# Minibinder design against a Lokiarchaeota Roadblock/LAMTOR2 protein

The target was the Roadblock/LAMTOR2 domain-containing protein from Candidatus Lokiarchaeota archaeon.

Target sequence: MSKAEIEPKLAGIMSEIAEVEGIVAFDPKGDVISGQTIGGDDVQKIAKTASDLLPRLTLLGSSIQKGSPREVTIGLTKGYAIIVFGTKYSIMCFVGEDAKTQLGLLSRQIKEIAN

Starting binder: SEEEEEALQKAHKKMVVDVINEEIARRQAKGPLTKEEILQLAAKAWNLSEEFYKELMEVFKEAERRGLGEEPTRAKMEELREELREKLRQ

Backbone model:
Amino acid sequence: MSKAEIEPKLAGIMSEIAEVEGIVAFDPKGDVISGQTIGGDDVQKIAKTASDLLPRLTLLGSSIQKGSPREVTIGLTKGYAIIVFGTKYSIMCFVGEDAKTQLGLLSRQIKEIAN
Amino acid sequence: SEEEEEALQKAHKKMVVDVINEEIARRQAKGPLTKEEILQLAAKAWNLSEEFYKELMEVFKEAERRGLGEEPTRAKMEELREELREKLRQ
Repeated sequence: MSKAEIEPKLAGIMSEIAEVEGIVAFDPKGDVISGQTIGGDDVQKIAKTASDLLPRLTLLGSSIQKGSPREVTIGLTKGYAIIVFGTKYSIMCFVGEDAKTQLGLLSRQIKEIAN
Repeated sequence: SEEEEEALQKAHKKMVVDVINEEIARRQAKGPLTKEEILQLAAKAWNLSEEFYKELMEVFKEAERRGLGEEPTRAKMEELREELREKLRQ
């Protein structure tokens, strides 16, 4: 829950998976708890933008009677983003184009931290 | 160029990971480390990394603007590697 508890876990993921370019934990309001990037990123803006997806994803889940969103993976022209909406907090990670084979591992590790 | 910046980003991350692993090995030679100690070391390194990357990018862009080739950026990377080593030993 606190920055001190989550920060080392995010650093672990950042260190273990070569293609991870940033990882950000945020609360339901979109406020950053802890974030680490290689550099040059506005983690507060990233977290707020990611948080703003939740109402739309919730409506989608409800519309198809599948419940609340747990995770979204976004394929982008230069990479991928994974957002896990966890029970304690949410975590977003973004990776480069070469990370496709790492997405399953990354999702699993993020879920363990977020839940 | 975008391609060169992406390569620099990857090289910077590799440098940070290499230094973390070196320090882990140095400490493990003196006795086992807990997972928490390893993760705290990694957190310290990544917290420092953001300002280091900013400095590295400034050198890269100046070298690109002045047509100086890769040597200024490579030299700065080695300087930052040594500084990170020193800070992690503290």

All structures and binding effects here were computed, and none was tested experimentally.

## The target's helical face and I38

The first trial, L39I+A42Y in binder helix 2, was predicted to bind far worse than the starting design, the initial lead. L39 had packed against target P8, and A42 against target A11. The variant had no reliable pose, so crowding by tyrosine was only one possible cause.

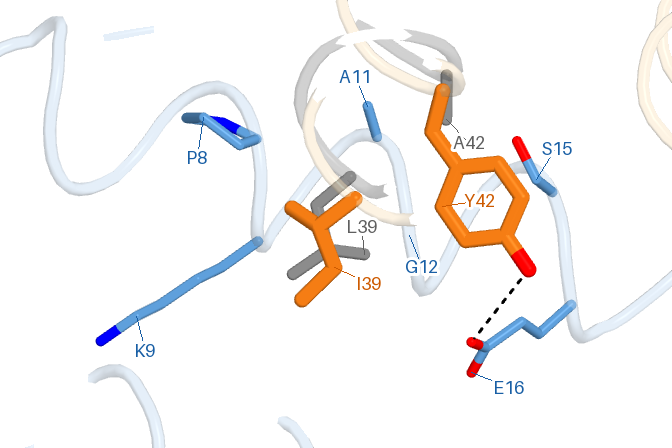
L39I+A42Y near target P8, A11, S15 and E16, with old side chains gray, new ones orange and target residues blue. Throughout, dashed lines are the polar contacts of just the one model drawn; some don't hold up in repeat predictions, and the text doesn't count them.

Introducing Q9V+A43L greatly weakened predicted binding. Q9, in helix 1, had rested on target I38, while A43, in helix 2, had only grazed target E7, P8, A11 and Q36. With no dependable placement of the variant, neither mutation could be singled out.

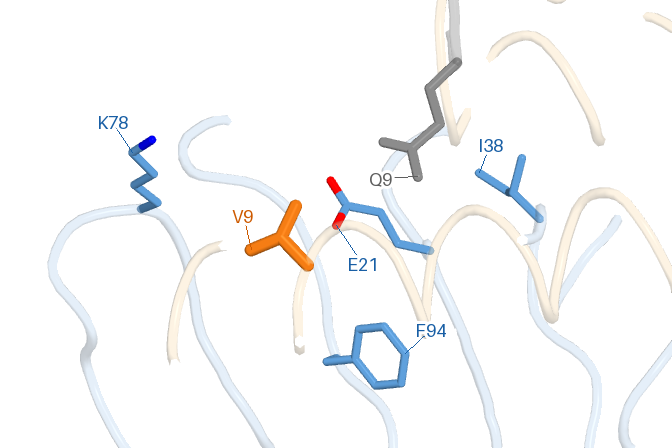
Q9V, overlaid on the earlier pose, near target E21, I38 and K78.

The computed effect of W46F in helix 2 was a large reduction in binding. The tryptophan had covered target A11 and M14 and hydrogen-bonded to target S15. Phenylalanine is smaller and has no side-chain donor, which probably explained why the modelled pose became uncertain.

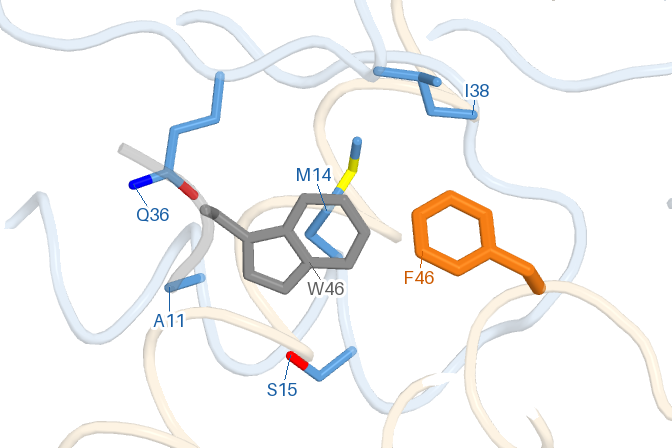
W46F, overlaid on the earlier pose, beside target A11, M14 and S15.

Modelling indicated that A42L+Y53V severely weakened the interface. It added bulk against target A11 and removed the helix 2 ring that had lain on target I38 and G39. Either change could have cost the variant a well-defined pose.

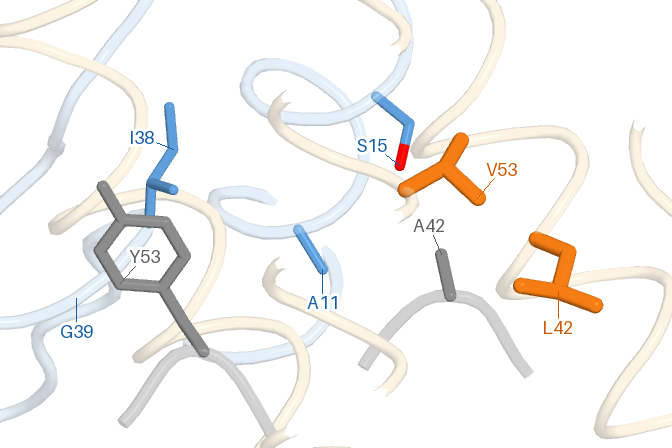
A42L+Y53V, overlaid on the earlier pose, near target A11, S15, I38 and G39.

With A42E, the predicted interaction suffered. The glutamate kept the contact with target A11 and reached target S15, but brought its negative charge close to target E16. Repulsion was the likely cost, and binder Y53 also lost its packing on target I38.

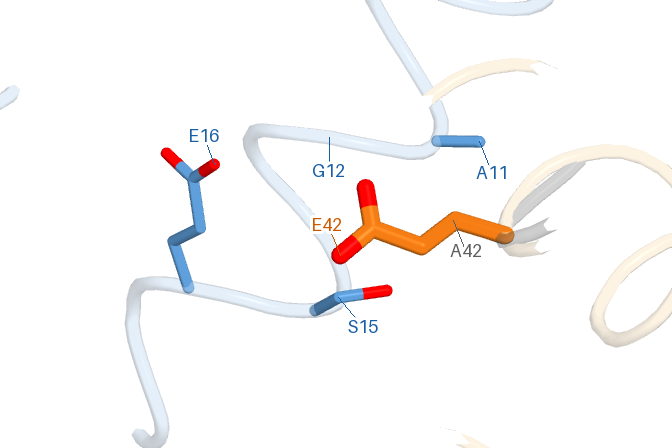
A42E beside target A11, S15 and E16.

## Around target residues 36–41 and P8

The Q9K variant was predicted to be a better binder and became the current lead. Lysine packed on target I38 as glutamine had, and binder H12 joined it there. The added packing, and perhaps a positive charge near acidic target E21, apparently outweighed binder E6 moving close to that same glutamate.

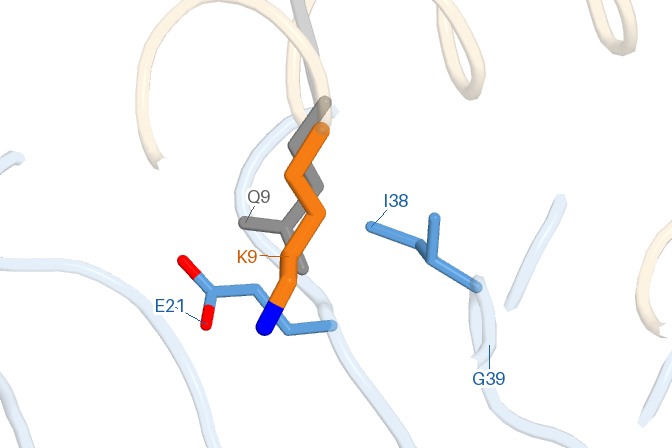
Q9K near target E21, I38 and G39.

Adding E50Q in helix 2 left modelled binding essentially unchanged, and it was not kept. In the current lead, E50 only brushed target T37, I38, G39 and D41. Glutamine hydrogen-bonded to both the backbone and side chain of T37, but exposed hydrogen bonds compete with water and may have earned little.

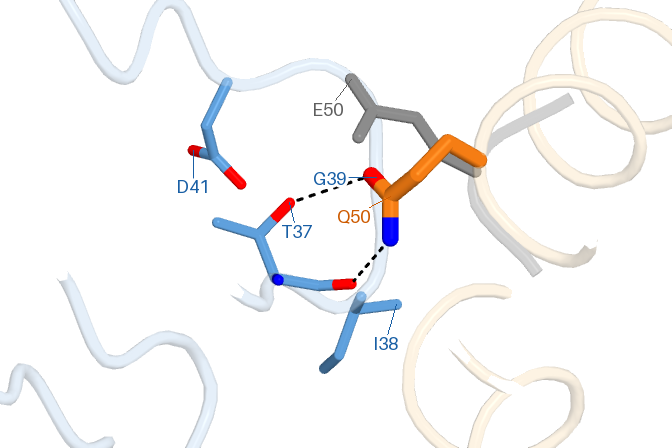
E50Q beside target T37, I38, G39 and D41.

The predicted effect of E36D in helix 2 was neutral, so the current lead stood. Glutamate had scarcely reached target P8, and the shorter aspartate made no consistent contact, suggesting there had been little to lose.

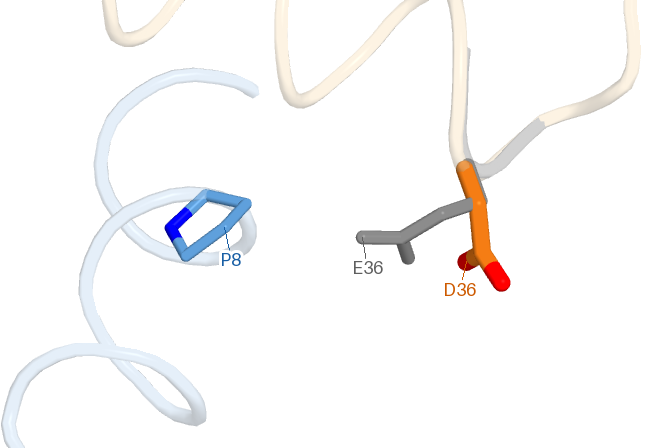
E36D near target P8.

In the model, A43Q weakened the interface. Alanine had packed on target E7 in the current lead; glutamine also hydrogen-bonded to it and packed on target P8. Binder N47 gained a hydrogen bond to target Q36, but binder W46 lost its packing there. Disturbing the tryptophan may have cost more than the new contacts returned.

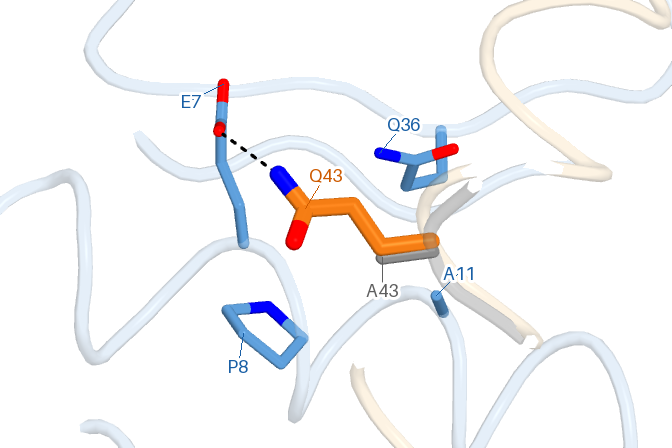
A43Q among target E7, P8, A11 and Q36.

The computed interaction benefited from Y53W, which was carried forward. Tyrosine had packed on target I38 and G39, whereas tryptophan packed on G39 alone, and binder Q40 gained contact with target P8. Glycine leaves the backbone exposed, which plausibly suited the broader ring.

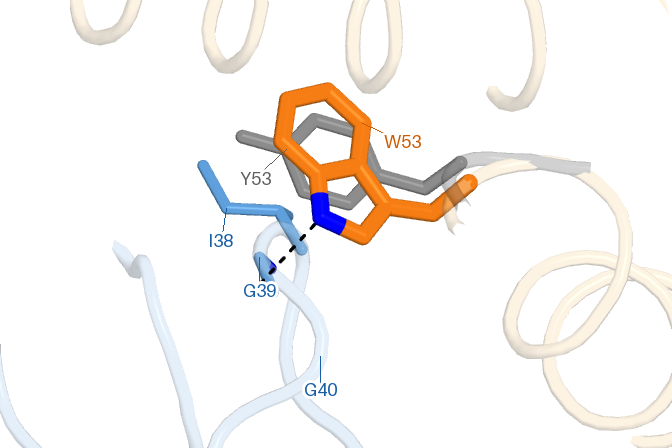
Y53W beside target I38, G39 and G40.

## The helix 2 aromatics and their neighbors

W46Y+W53T was a far worse predicted binder than the current lead. Y46 preserved packing on target A11, M14 and Q36 and the hydrogen bond to target S15, but lost target I38. T53 still touched target G39. Binder K13 traded packing on target A18 for M14, and binder Q40 left target P8. Shrinking both side chains probably buried less surface, though their separate costs were unknown.

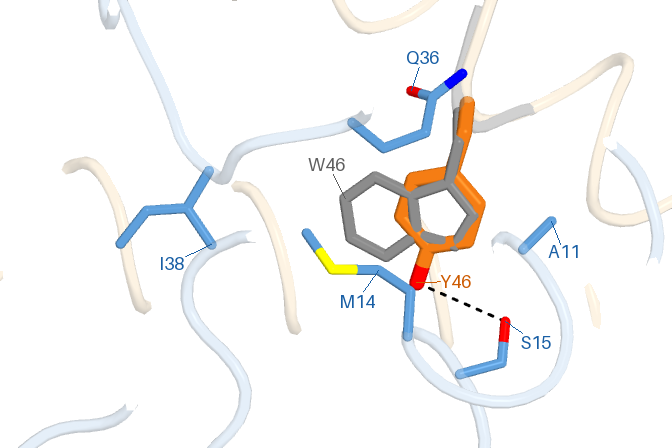
W46Y near target A11, M14, S15, Q36 and I38.

When K9M+W53Y was introduced, predicted binding fell sharply. K9 had packed on target I38 and G39; methionine packed on target E21 and I38, without a charge to complement the glutamate. Y53 again lay on I38 and G39. Undoing the earlier tryptophan gain and removing the charge could both have contributed.

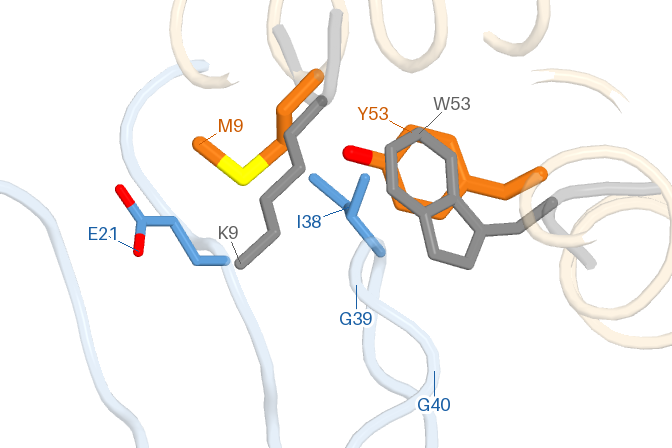
K9M+W53Y near target E21, I38, G39 and G40.

E50Q, tried now alongside W53, had a neutral effect on computed binding and was set aside. E50 had no persistent target contact in this lead. Glutamine again bonded to the backbone and side chain of target T37, reinforcing the impression that these bonds added little.

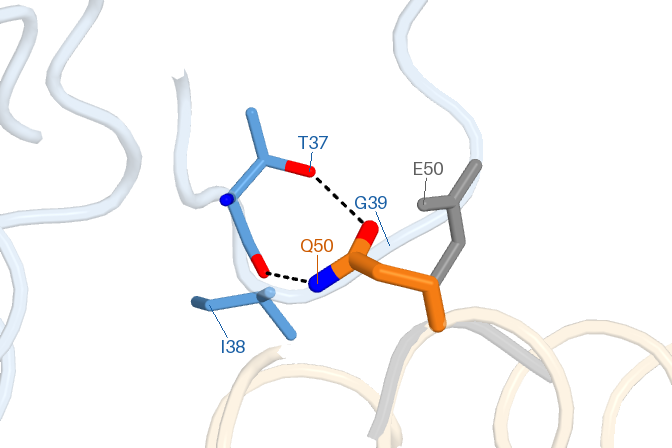
E50Q beside target T37, I38 and G39.

Modelling showed L39Q+A42Q strengthening the interface, and both mutations entered the current lead. Q39 packed on target P8 as leucine had. Q42 kept target A11, reached target S15 and hydrogen-bonded to target E16. Elsewhere, binder V17 gained packing on S15, while binder E50 packed on target G39 and bonded to the backbone of target G40. The contrast with A42E suggested that a neutral donor suited E16, but Q42 was never tested without Q39.

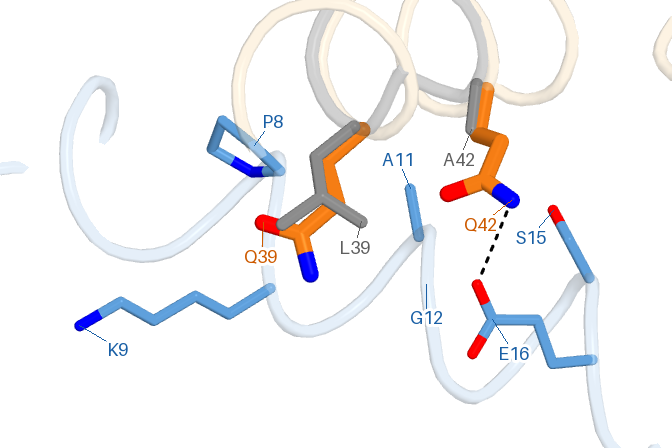
L39Q+A42Q along target P8, A11, S15 and E16.

## The target's 17–20 loop and binder helix 3

The predicted interaction suffered badly with K13N+I20L in helix 1. K13 had hydrogen-bonded to the backbone of target M14, I17, A18 and V20 and packed on target A18 and I38, whereas I20 had merely skimmed target S15. No convincing pose emerged. Asparagine, short and uncharged, was the likelier cause, although it was not tested alone.

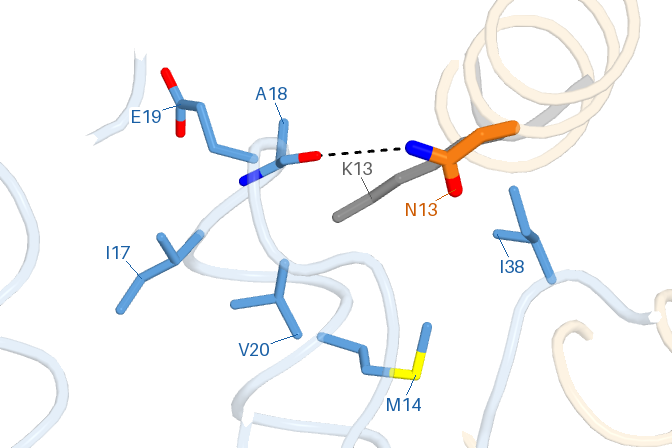
K13N near target M14, I17, A18 and V20.

The K13R variant was predicted to bind about as well as the current lead and was not adopted. Arginine retained the backbone bonds to target M14, I17 and V20 and the packing on target I38, but lost target A18. Binder H12, V17 and E50 also lost packing contacts. A long, positive side chain seemed sufficient for this cluster of backbone carbonyls.

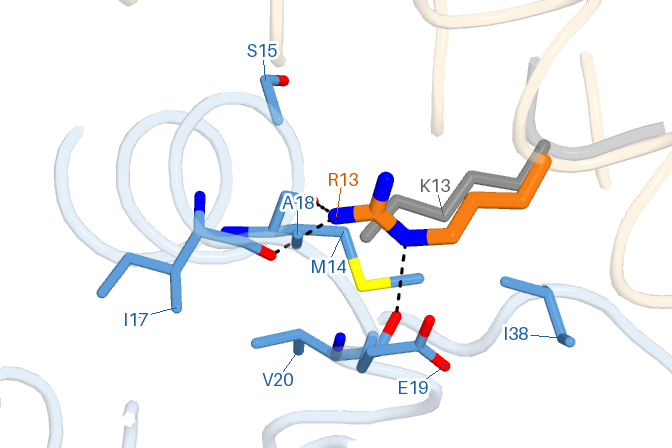
K13R beside target M14, I17, A18, V20 and I38.

Introducing T73V left predicted binding much as it was, and the current lead was retained. Neither side chain at this helix 3 position made a lasting contact with the target.

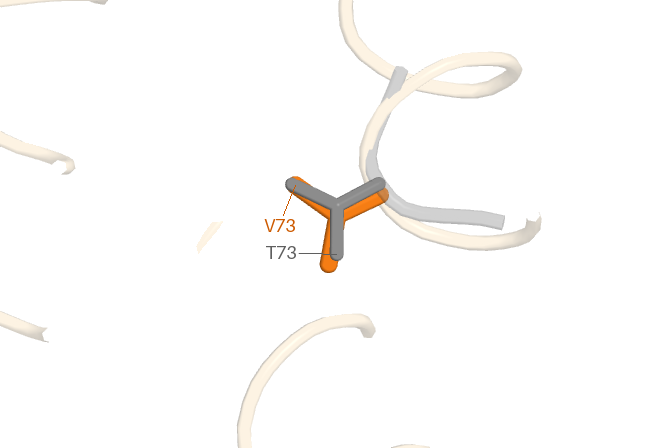
T73V, with no target residue close enough to be drawn.

## What the predictions favor

The best design overall was Q9K+L39Q+A42Q+Y53W, which had a confidently modelled interface and was predicted to bind far better than the start.

Final binder: SEEEEEALKKAHKKMVVDVINEEIARRQAKGPLTKEEIQQLQAKAWNLSEEFWKELMEVFKEAERRGLGEEPTRAKMEELREELREKLRQ

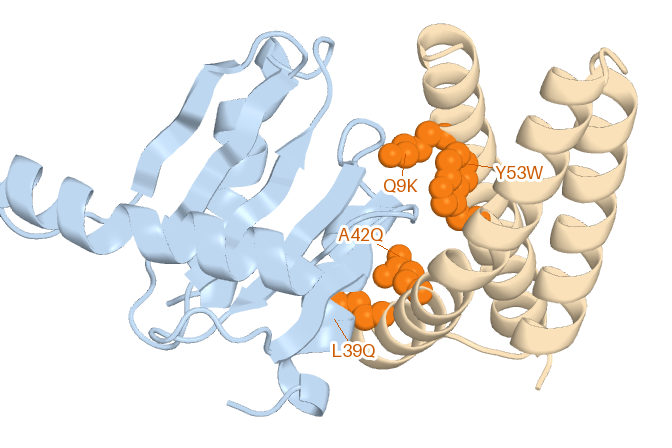
The final complex, with the target pale blue, the binder pale orange and side chains that differ from the start as orange spheres.

On binder helix 1, the predictions favored lysine or arginine at 13, donating hydrogen bonds to the target backbone from M14 to V20, and lysine at 9, packing with H12 on target I38. Salt bridges from binder E2 to target K78 and from binder K10 to target D98 appeared in both the starting and final designs but were not probed.

On helix 2, they favored tryptophan at 46, covering target A11 and M14 while bonding to S15, and tryptophan at 53, over target G39. Glutamines at 39 and 42 were favored as a pair, facing target P8 and E16 respectively, and alanine was preferred to glutamine at 43.

The models argued against smaller side chains at binder 46 and 53 and a negative charge at 42. They also cast doubt on a short residue at 13 and bulky hydrophobic residues at 42, though only in combination with other mutations. The changes tried at binder 36, 50 and 73 offered no predicted gain.